Interviewer: The target is a RelE/ParE family toxin from an Arcobacteraceae toxin-antitoxin system, possibly just one domain: MIITLHAAKRFLERVIGKTEFTNKDLELANAYLTKVLKNVVPTSVAKSFALPGFENQFYVVHKHNAIITIIPKRD

The starting nanobody is: QVQLQESGGGLVQPGGSLRLSCAASGTIISYTVLGWYRQAPGKERELVASILMGDYTSYAESVEGRFTISRDNVKNTLYLQMNSLKPEDTAMYYCRDFGRNSWGQGTQVTVSS

A model of the two together, with the target as the first chain:
């Protein structure tokens, strides 16, 4: 599973709430997302799944083996 | 229900140190992302430090090298060690459980000569 730069940025912006972040922050976000998503097997049918640890707040959007972005849950 | 209670704030001189605690109940802190925020009078609440699962830590640039976030999973408590305090660190400090989007009530830190 490949974490895109855009997905790492969205994690920091939306989940953590950082308005400014460094390359170090992006590397840490990438490492974190890689770790928590390593056991998730996305299906070719579903485009999104709940972000582990944030199941009531955020979805992860993917395309093939790439995590594209993170979006807020809508009820 | 998630409950977060901050403590350890107070009045301290510039260059001094304080250790803030955030006691958590209704959540297991080892399974979530936690952070400290602060709000100075007339300013918006800002993220100071966060700790992700697996001890990944991140800091606001203004506090890096001076503040250390940590957790004690046995006591279910989040900490913020604040060293080399400056007057601009004066604020109400809050802990947050990002997974539950839950906030504590805050503890005041005042850095003044």
């Amino acid at each position: 599973m490949i974490i895109t730069l855009h997905a790492a940025k969205r994690f920091l912006e939306r989940v953590i709430g950082k308005t400014e972040f460094t390359n170090k922050d992006l590397e840490l976000a990438n490492a974190y997302l890689t770790k928590v998503l390593k056991n998730v097997v996305p299906t070719s049918v579903a485009k999104s799944f709940a972000l582990p640890g944030f199941e009531n707040q955020f979805y992860v959007v993917h395309k093939h083996n790439a995590i594209i972005t993170i979006i807020p849950k809508r009820d | 229900q998630v409950q977060l209670q901050e403590s350890g704030g107070g009045l301290v001189q510039p260059g001094g140190s304080l250790r803030l605690s955030c006691a958590a109940s209704g959540t297991i802190i080892s399974y979530t992302v936690l952070g400290w925020y602060r709000q100075a009078p007339g300013k918006e609440r800002e993220l100071v430090a966060s700790i992700l699962m697996g001890d990944y830590t991140s800091y606001a640039e203004s506090v890096e090298g001076r503040f250390t976030i940590s957790r004690d999973n046995v006591k279910n408590t989040l900490y913020l060690q604040m060293n080399s305090l400056k007057p601009e660190d004066t604020a109400m400090y809050y802990c947050r459980d990002f997974g539950r989007n839950s906030w504590g009530q805050g503890t005041q830190v005042t850095v003044s000569s």

Designer: Every structure and outcome here is computed from models of the pair, not measured.

Interviewer: Numbering each chain sequentially, what do the binder changes L52Q, T57L and Y59F do?

Designer: In the binder's CDR2 loop, Leu52 rests against target Phe11 and Tyr32, while Thr57 and Tyr59 graze target Leu28 and Lys18, respectively. This candidate ranks lower than the start, which stays. No reliable pose emerges, perhaps because polar glutamine suits that aromatic patch poorly.

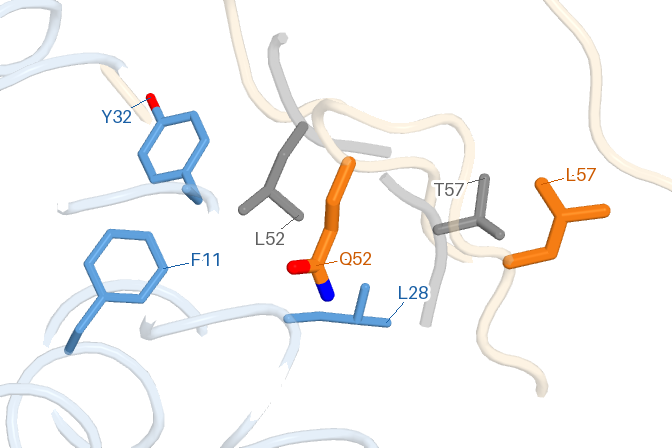
L52Q and T57L near target Phe11, Leu28 and Tyr32, with old side chains gray, new ones orange and target residues blue. Here and below, any dashes link polar atoms that lie close in one sampled model; the text counts only contacts that most of the models share.

Interviewer: What about M53P and S58I?

Designer: Met53 touches target Tyr32 and Val36, and Ser58 hydrogen-bonds to target Asp25. The pair ranks far better and becomes the best design so far. Pro53 keeps the Tyr32 contact, Ile58 meets target Ile16, and binder Glu61 gains a salt bridge to target Lys18, though near the like-charged Asp25. Covering nonpolar Ile16 plausibly helps, but neither change is isolated.

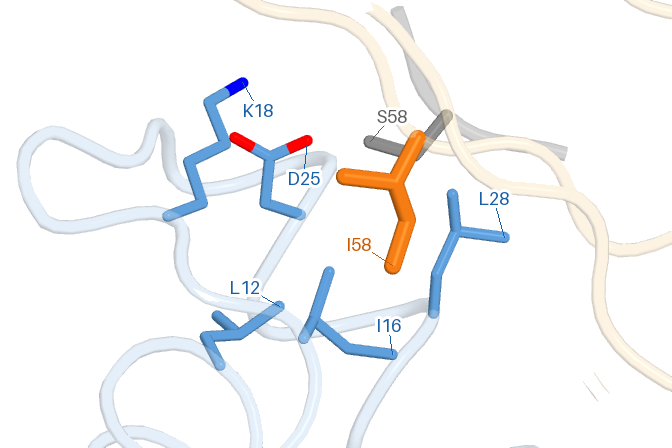
S58I near target Ile16, Lys18 and Asp25.

Interviewer: And adding V33A, L52I and Y59P?

Designer: Val33, in CDR1, touches target Phe54, Leu52 sits on the aromatic patch, and Tyr59's backbone hydrogen-bonds to target Lys18. The result ranks far worse and is dropped. Its placement is uncertain, but alanine offers less packing surface, isoleucine branches differently, and proline may disrupt the backbone bond.

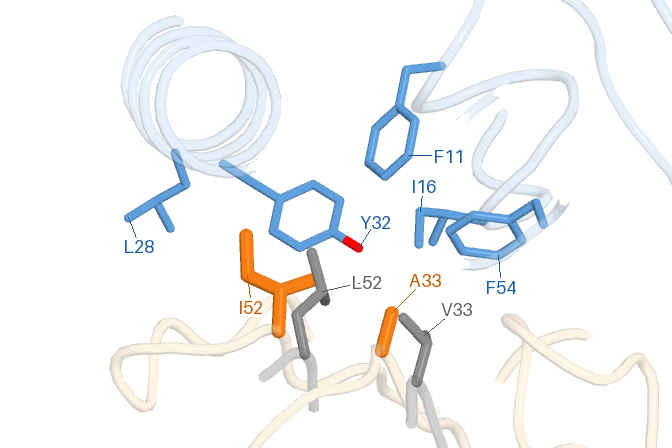
L52I and V33A near target Phe11, Tyr32 and Phe54.

Interviewer: How do V33W, F98L and G99K fare?

Designer: Val33 touches target Phe54. In CDR3, Phe98 touches target Ile16 and Phe54, and both it and Gly99 bond through their backbones to target Gln57. The calculation disfavors this set. Trp33 adds target Phe11, Ile16 and Tyr32, Leu98 keeps the old contacts, and Lys99 adds target Gly53, but binder Pro53 leaves Tyr32. Bulky tryptophan may displace its neighbor.

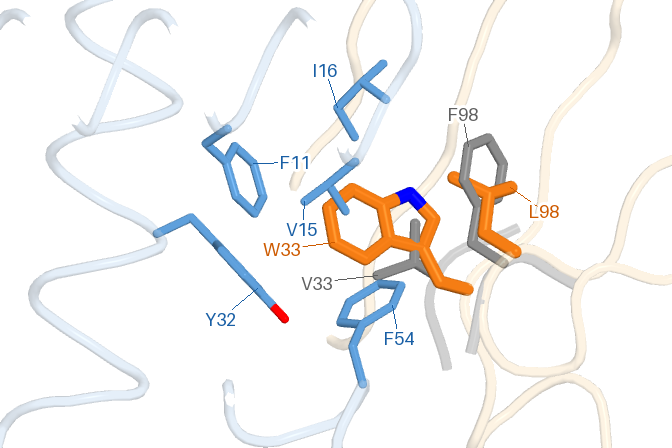
F98L and V33W near target Ile16, Tyr32 and Phe54.

Interviewer: What about L52F, F98D and R100H?

Designer: Leu52 contacts target Phe11 and Tyr32, Phe98 covers target Ile16 and Phe54, and Arg100 skims target Gln57. This ranks far lower. Phe52 reaches target Ile16 and Leu28 too, but Asp98 retains only the backbone bond, and binder Ile58 loses Ile16. Putting a short, charged side chain on nonpolar surface is probably costly.

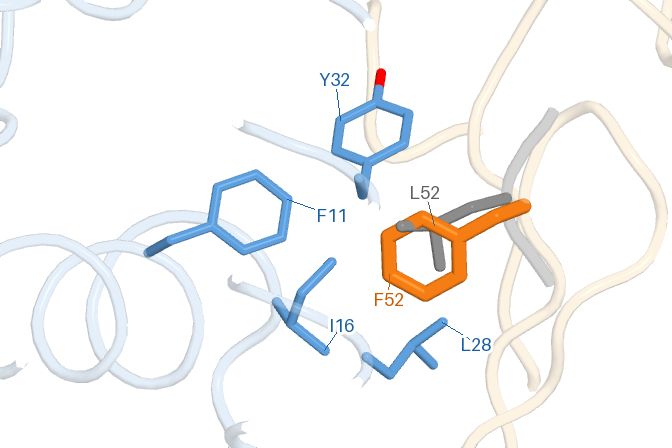
L52F among target Phe11, Ile16, Leu28 and Tyr32.

Interviewer: And G99N alone?

Designer: Gly99 offers just its backbone bond to target Gln57. Asparagine ranks higher and is carried forward. It keeps that bond, lies against target Gly53 and Phe54, and hydrogen-bonds to Gly53's backbone. A small amide seems well matched to this loop's available backbone, even though binder Phe98 loses Phe54.

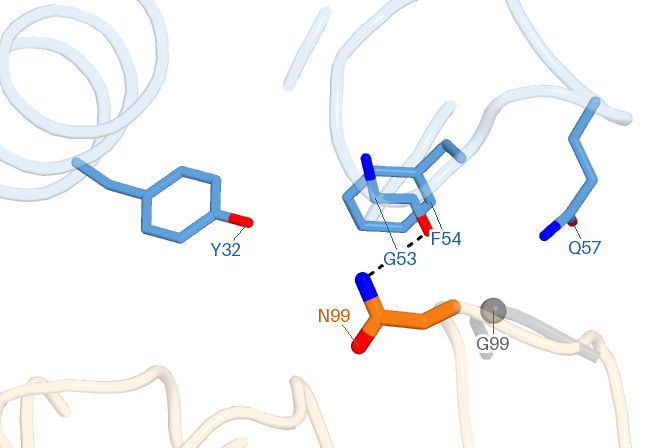
G99N near target Gly53, Phe54 and Gln57.

Interviewer: What does V33I do?

Designer: Val33 now touches target Tyr32 and Phe54. The candidate ranks about the same, so valine stays. Isoleucine adds target Phe11 and Ile16, while binder Tyr56 loses target Ala31 and Tyr32, possibly an even trade.

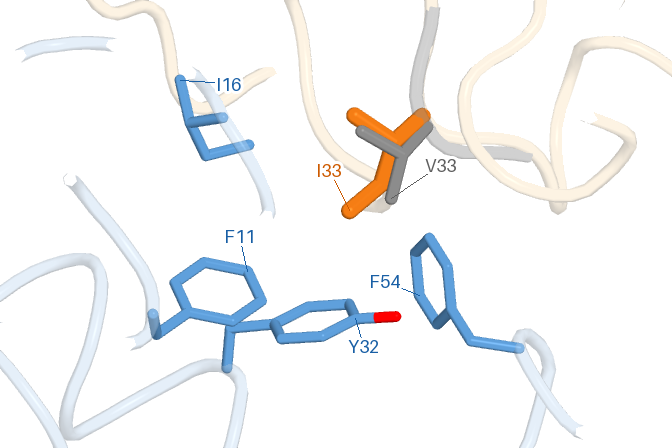
V33I among target Phe11, Ile16, Tyr32 and Phe54.

Interviewer: And N101F?

Designer: Asn101, in CDR3, lies against target Gln57. Phenylalanine ranks far worse. It still touches Gln57, while binder Val33 loses target Tyr32. A large nonpolar ring may suit this polar spot poorly, though the contacts hardly explain so large a drop.

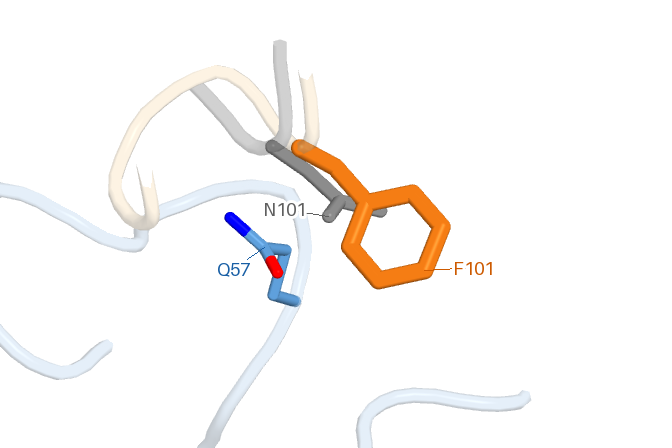
N101F beside target Gln57.

Interviewer: What happens with T32N, T57L and F98R?

Designer: Binder Thr32 has no lasting target contact, Thr57 grazes target Leu28, and Phe98 now touches target Val15 and Ile16. The calculation favors this candidate, making it the best design so far. Asn32 and Leu57 add no contacts. Arg98 hydrogen-bonds to target Gln57 and the backbones of Arg14 and Val15, while lying against Val15, Phe54 and Phe58. Its long stem and charged tip plausibly suit nonpolar surface beside a helix end, where carbonyls lack partners, although the three changes share the credit.

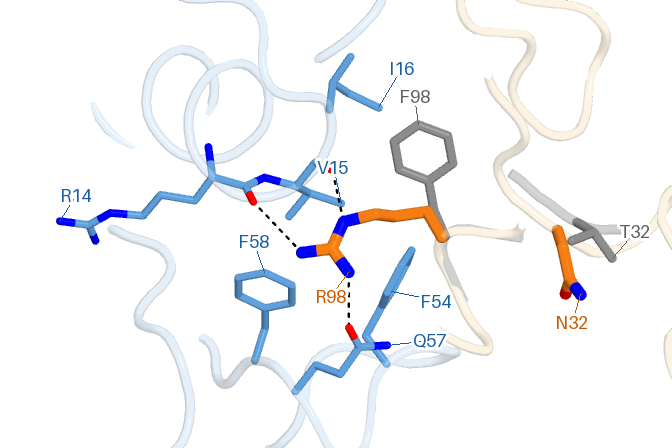
F98R and T32N, with target Arg14, Val15, Phe54, Gln57 and Phe58.

Interviewer: How about L57I, I58V and N101G?

Designer: Leu57 brushes target Leu28, Ile58 covers target Ile16, and Asn101 meets target Gln57. Together the changes rank lower. Ile57 behaves like leucine, but Val58 touches target Lys18 instead of Ile16, and Gly101 scarcely reaches Gln57. The shorter residues probably give up useful packing.

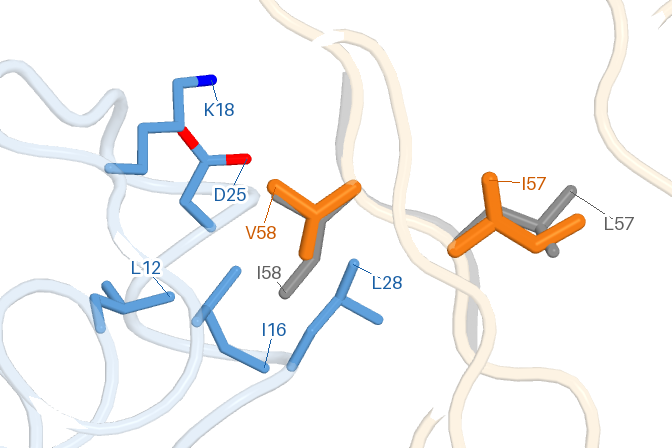
I58V and L57I near target Ile16, Lys18 and Leu28.

Interviewer: And Y56W with R98Y?

Designer: Tyr56 lies along the target helix at Leu28, Ala31 and Tyr32, and Arg98 bonds to target Arg14, Val15 and Gln57. This pair is disfavored. Trp56 keeps the same partners. Tyr98 touches target Val15 and Ile16 but, of the hydrogen bonds, keeps only its backbone bond to Gln57, which likely explains the decline.

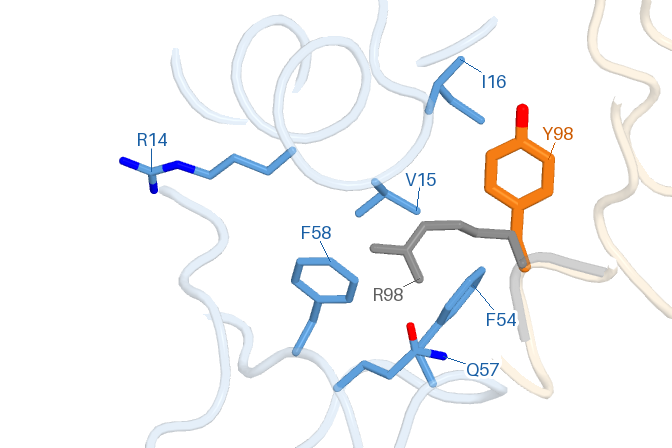
R98Y near target Arg14, Val15, Ile16 and Gln57.

Interviewer: What about I58K?

Designer: Ile58 rests on target Ile16. Lysine ranks far lower, and the model cannot place the binder with confidence. The likely cost is a charge at a nonpolar contact, close to the target's own Lys18.

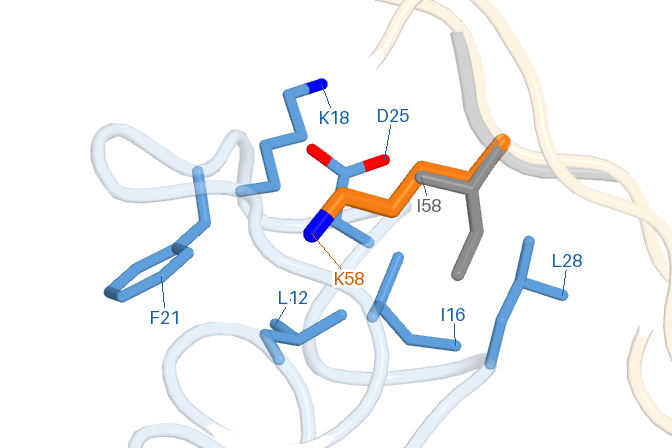
I58K laid onto the earlier design's pose, near target Ile16, Lys18 and Asp25.

Interviewer: What does V33I do now that Arg98 is present?

Designer: Val33 still touches target Tyr32 and Phe54. The ranking is again essentially unchanged, and valine stays. Ile33 adds target Phe11 and Ile16, this time with no loss elsewhere, so extra contact here seems to bring little.

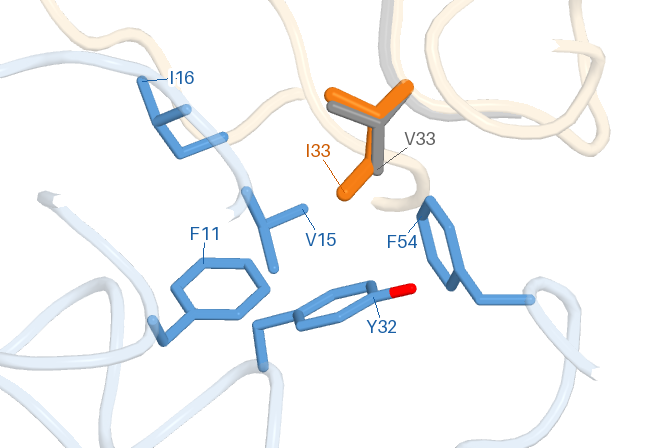
V33I near target Phe11, Val15, Ile16, Tyr32 and Phe54.

Interviewer: And R100K?

Designer: Arg100 only skims target Gln57. The candidate ranks about level and is not kept. Lysine is just as peripheral and preserves the charge, so presumably little changes for the target.

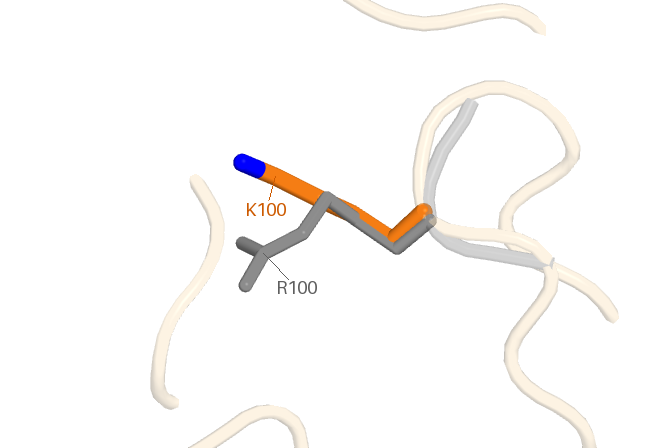
R100K, with no target residue close enough to draw.

Interviewer: How do I58T and N101T fare?

Designer: Ile58 and Asn101 contact target Ile16 and Gln57, respectively. The calculation strongly disfavors the pair. Thr101 keeps its contact, but Thr58 trades Ile16 for hydrogen bonds to target Lys18 and Asp25, and binder Glu61 loses its salt bridge. Those new bonds apparently cannot make up for the losses.

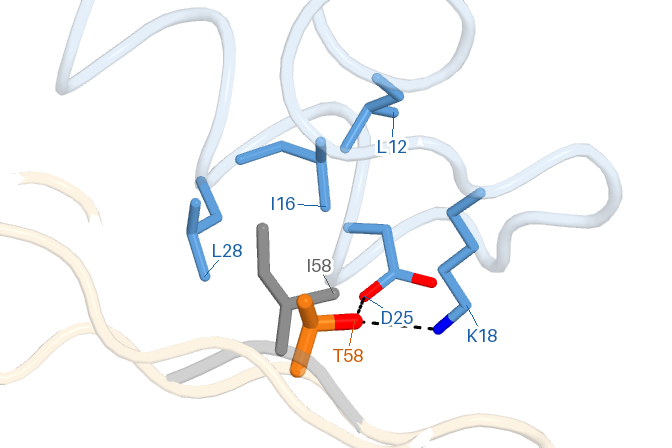
I58T near target Ile16, Lys18 and Asp25.

Interviewer: What about I58R and Y59D?

Designer: Ile58 covers target Ile16, and Tyr59's backbone bonds to target Lys18. This ranks worse. Arg58 makes backbone hydrogen bonds with target Lys18 and Asp25 and touches Thr22, while Asp59 only grazes Lys18. Binder Tyr37 loses its bond to Ile16's backbone, and Tyr56 loses part of its helix contact. The interface may shift to accommodate the charges.

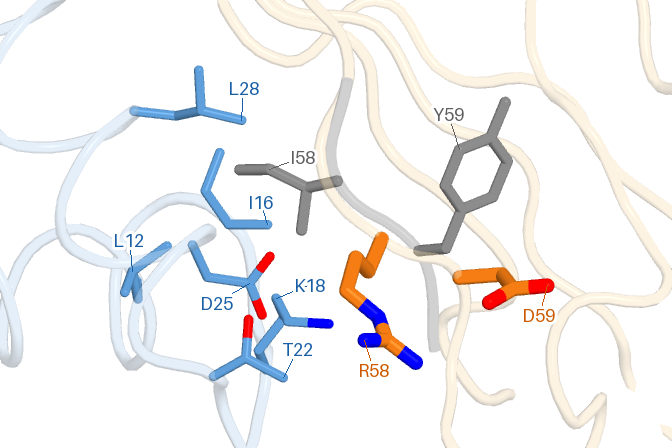
I58R and Y59D near target Ile16, Lys18, Thr22 and Asp25.

Interviewer: Which design is best overall?

Designer: The one carrying T32N, M53P, T57L, S58I, F98R and G99N. It ranks far better than the start and has a confidently predicted interface: QVQLQESGGGLVQPGGSLRLSCAASGTIISYNVLGWYRQAPGKERELVASILPGDYLIYAESVEGRFTISRDNVKNTLYLQMNSLKPEDTAMYYCRDRNRNSWGQGTQVTVSS

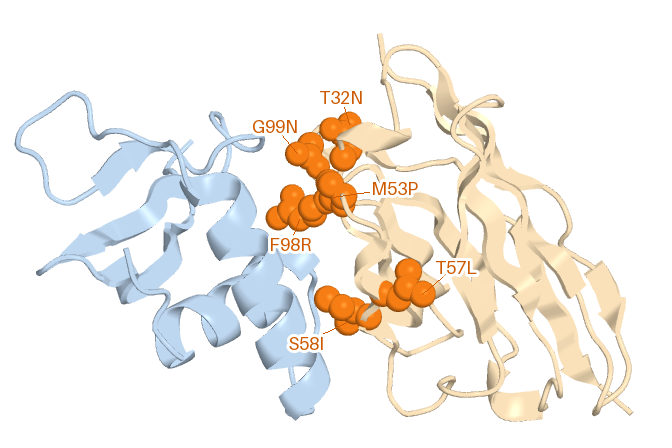
The final complex, with the target pale blue, the binder pale orange and changed side chains as orange spheres.

Interviewer: What does this target want from a binder?

Designer: The predictions favor nonpolar cover for target Phe11, Ile16, Tyr32 and Phe54, bordered by hydrogen bonds to the target's backbone. On the binder, that means isoleucine at 58, valine or isoleucine at 33, and Leu52, Pro53 and Tyr56 around target Tyr32. The favored CDR3 has a long hydrogen-bond donor, arginine, at 98 and small amides at 99 and 101. Binder Tyr37, Leu47, Tyr59 and Glu61 hold the target's Ile16 to Lys18 stretch.

The clearest things to avoid are lysine at 58 and phenylalanine at 101. Smaller or polar residues at 58, and replacements for Leu52 or Arg98, are also disfavored, though only seen alongside other changes. More contacts alone do not earn a higher rank.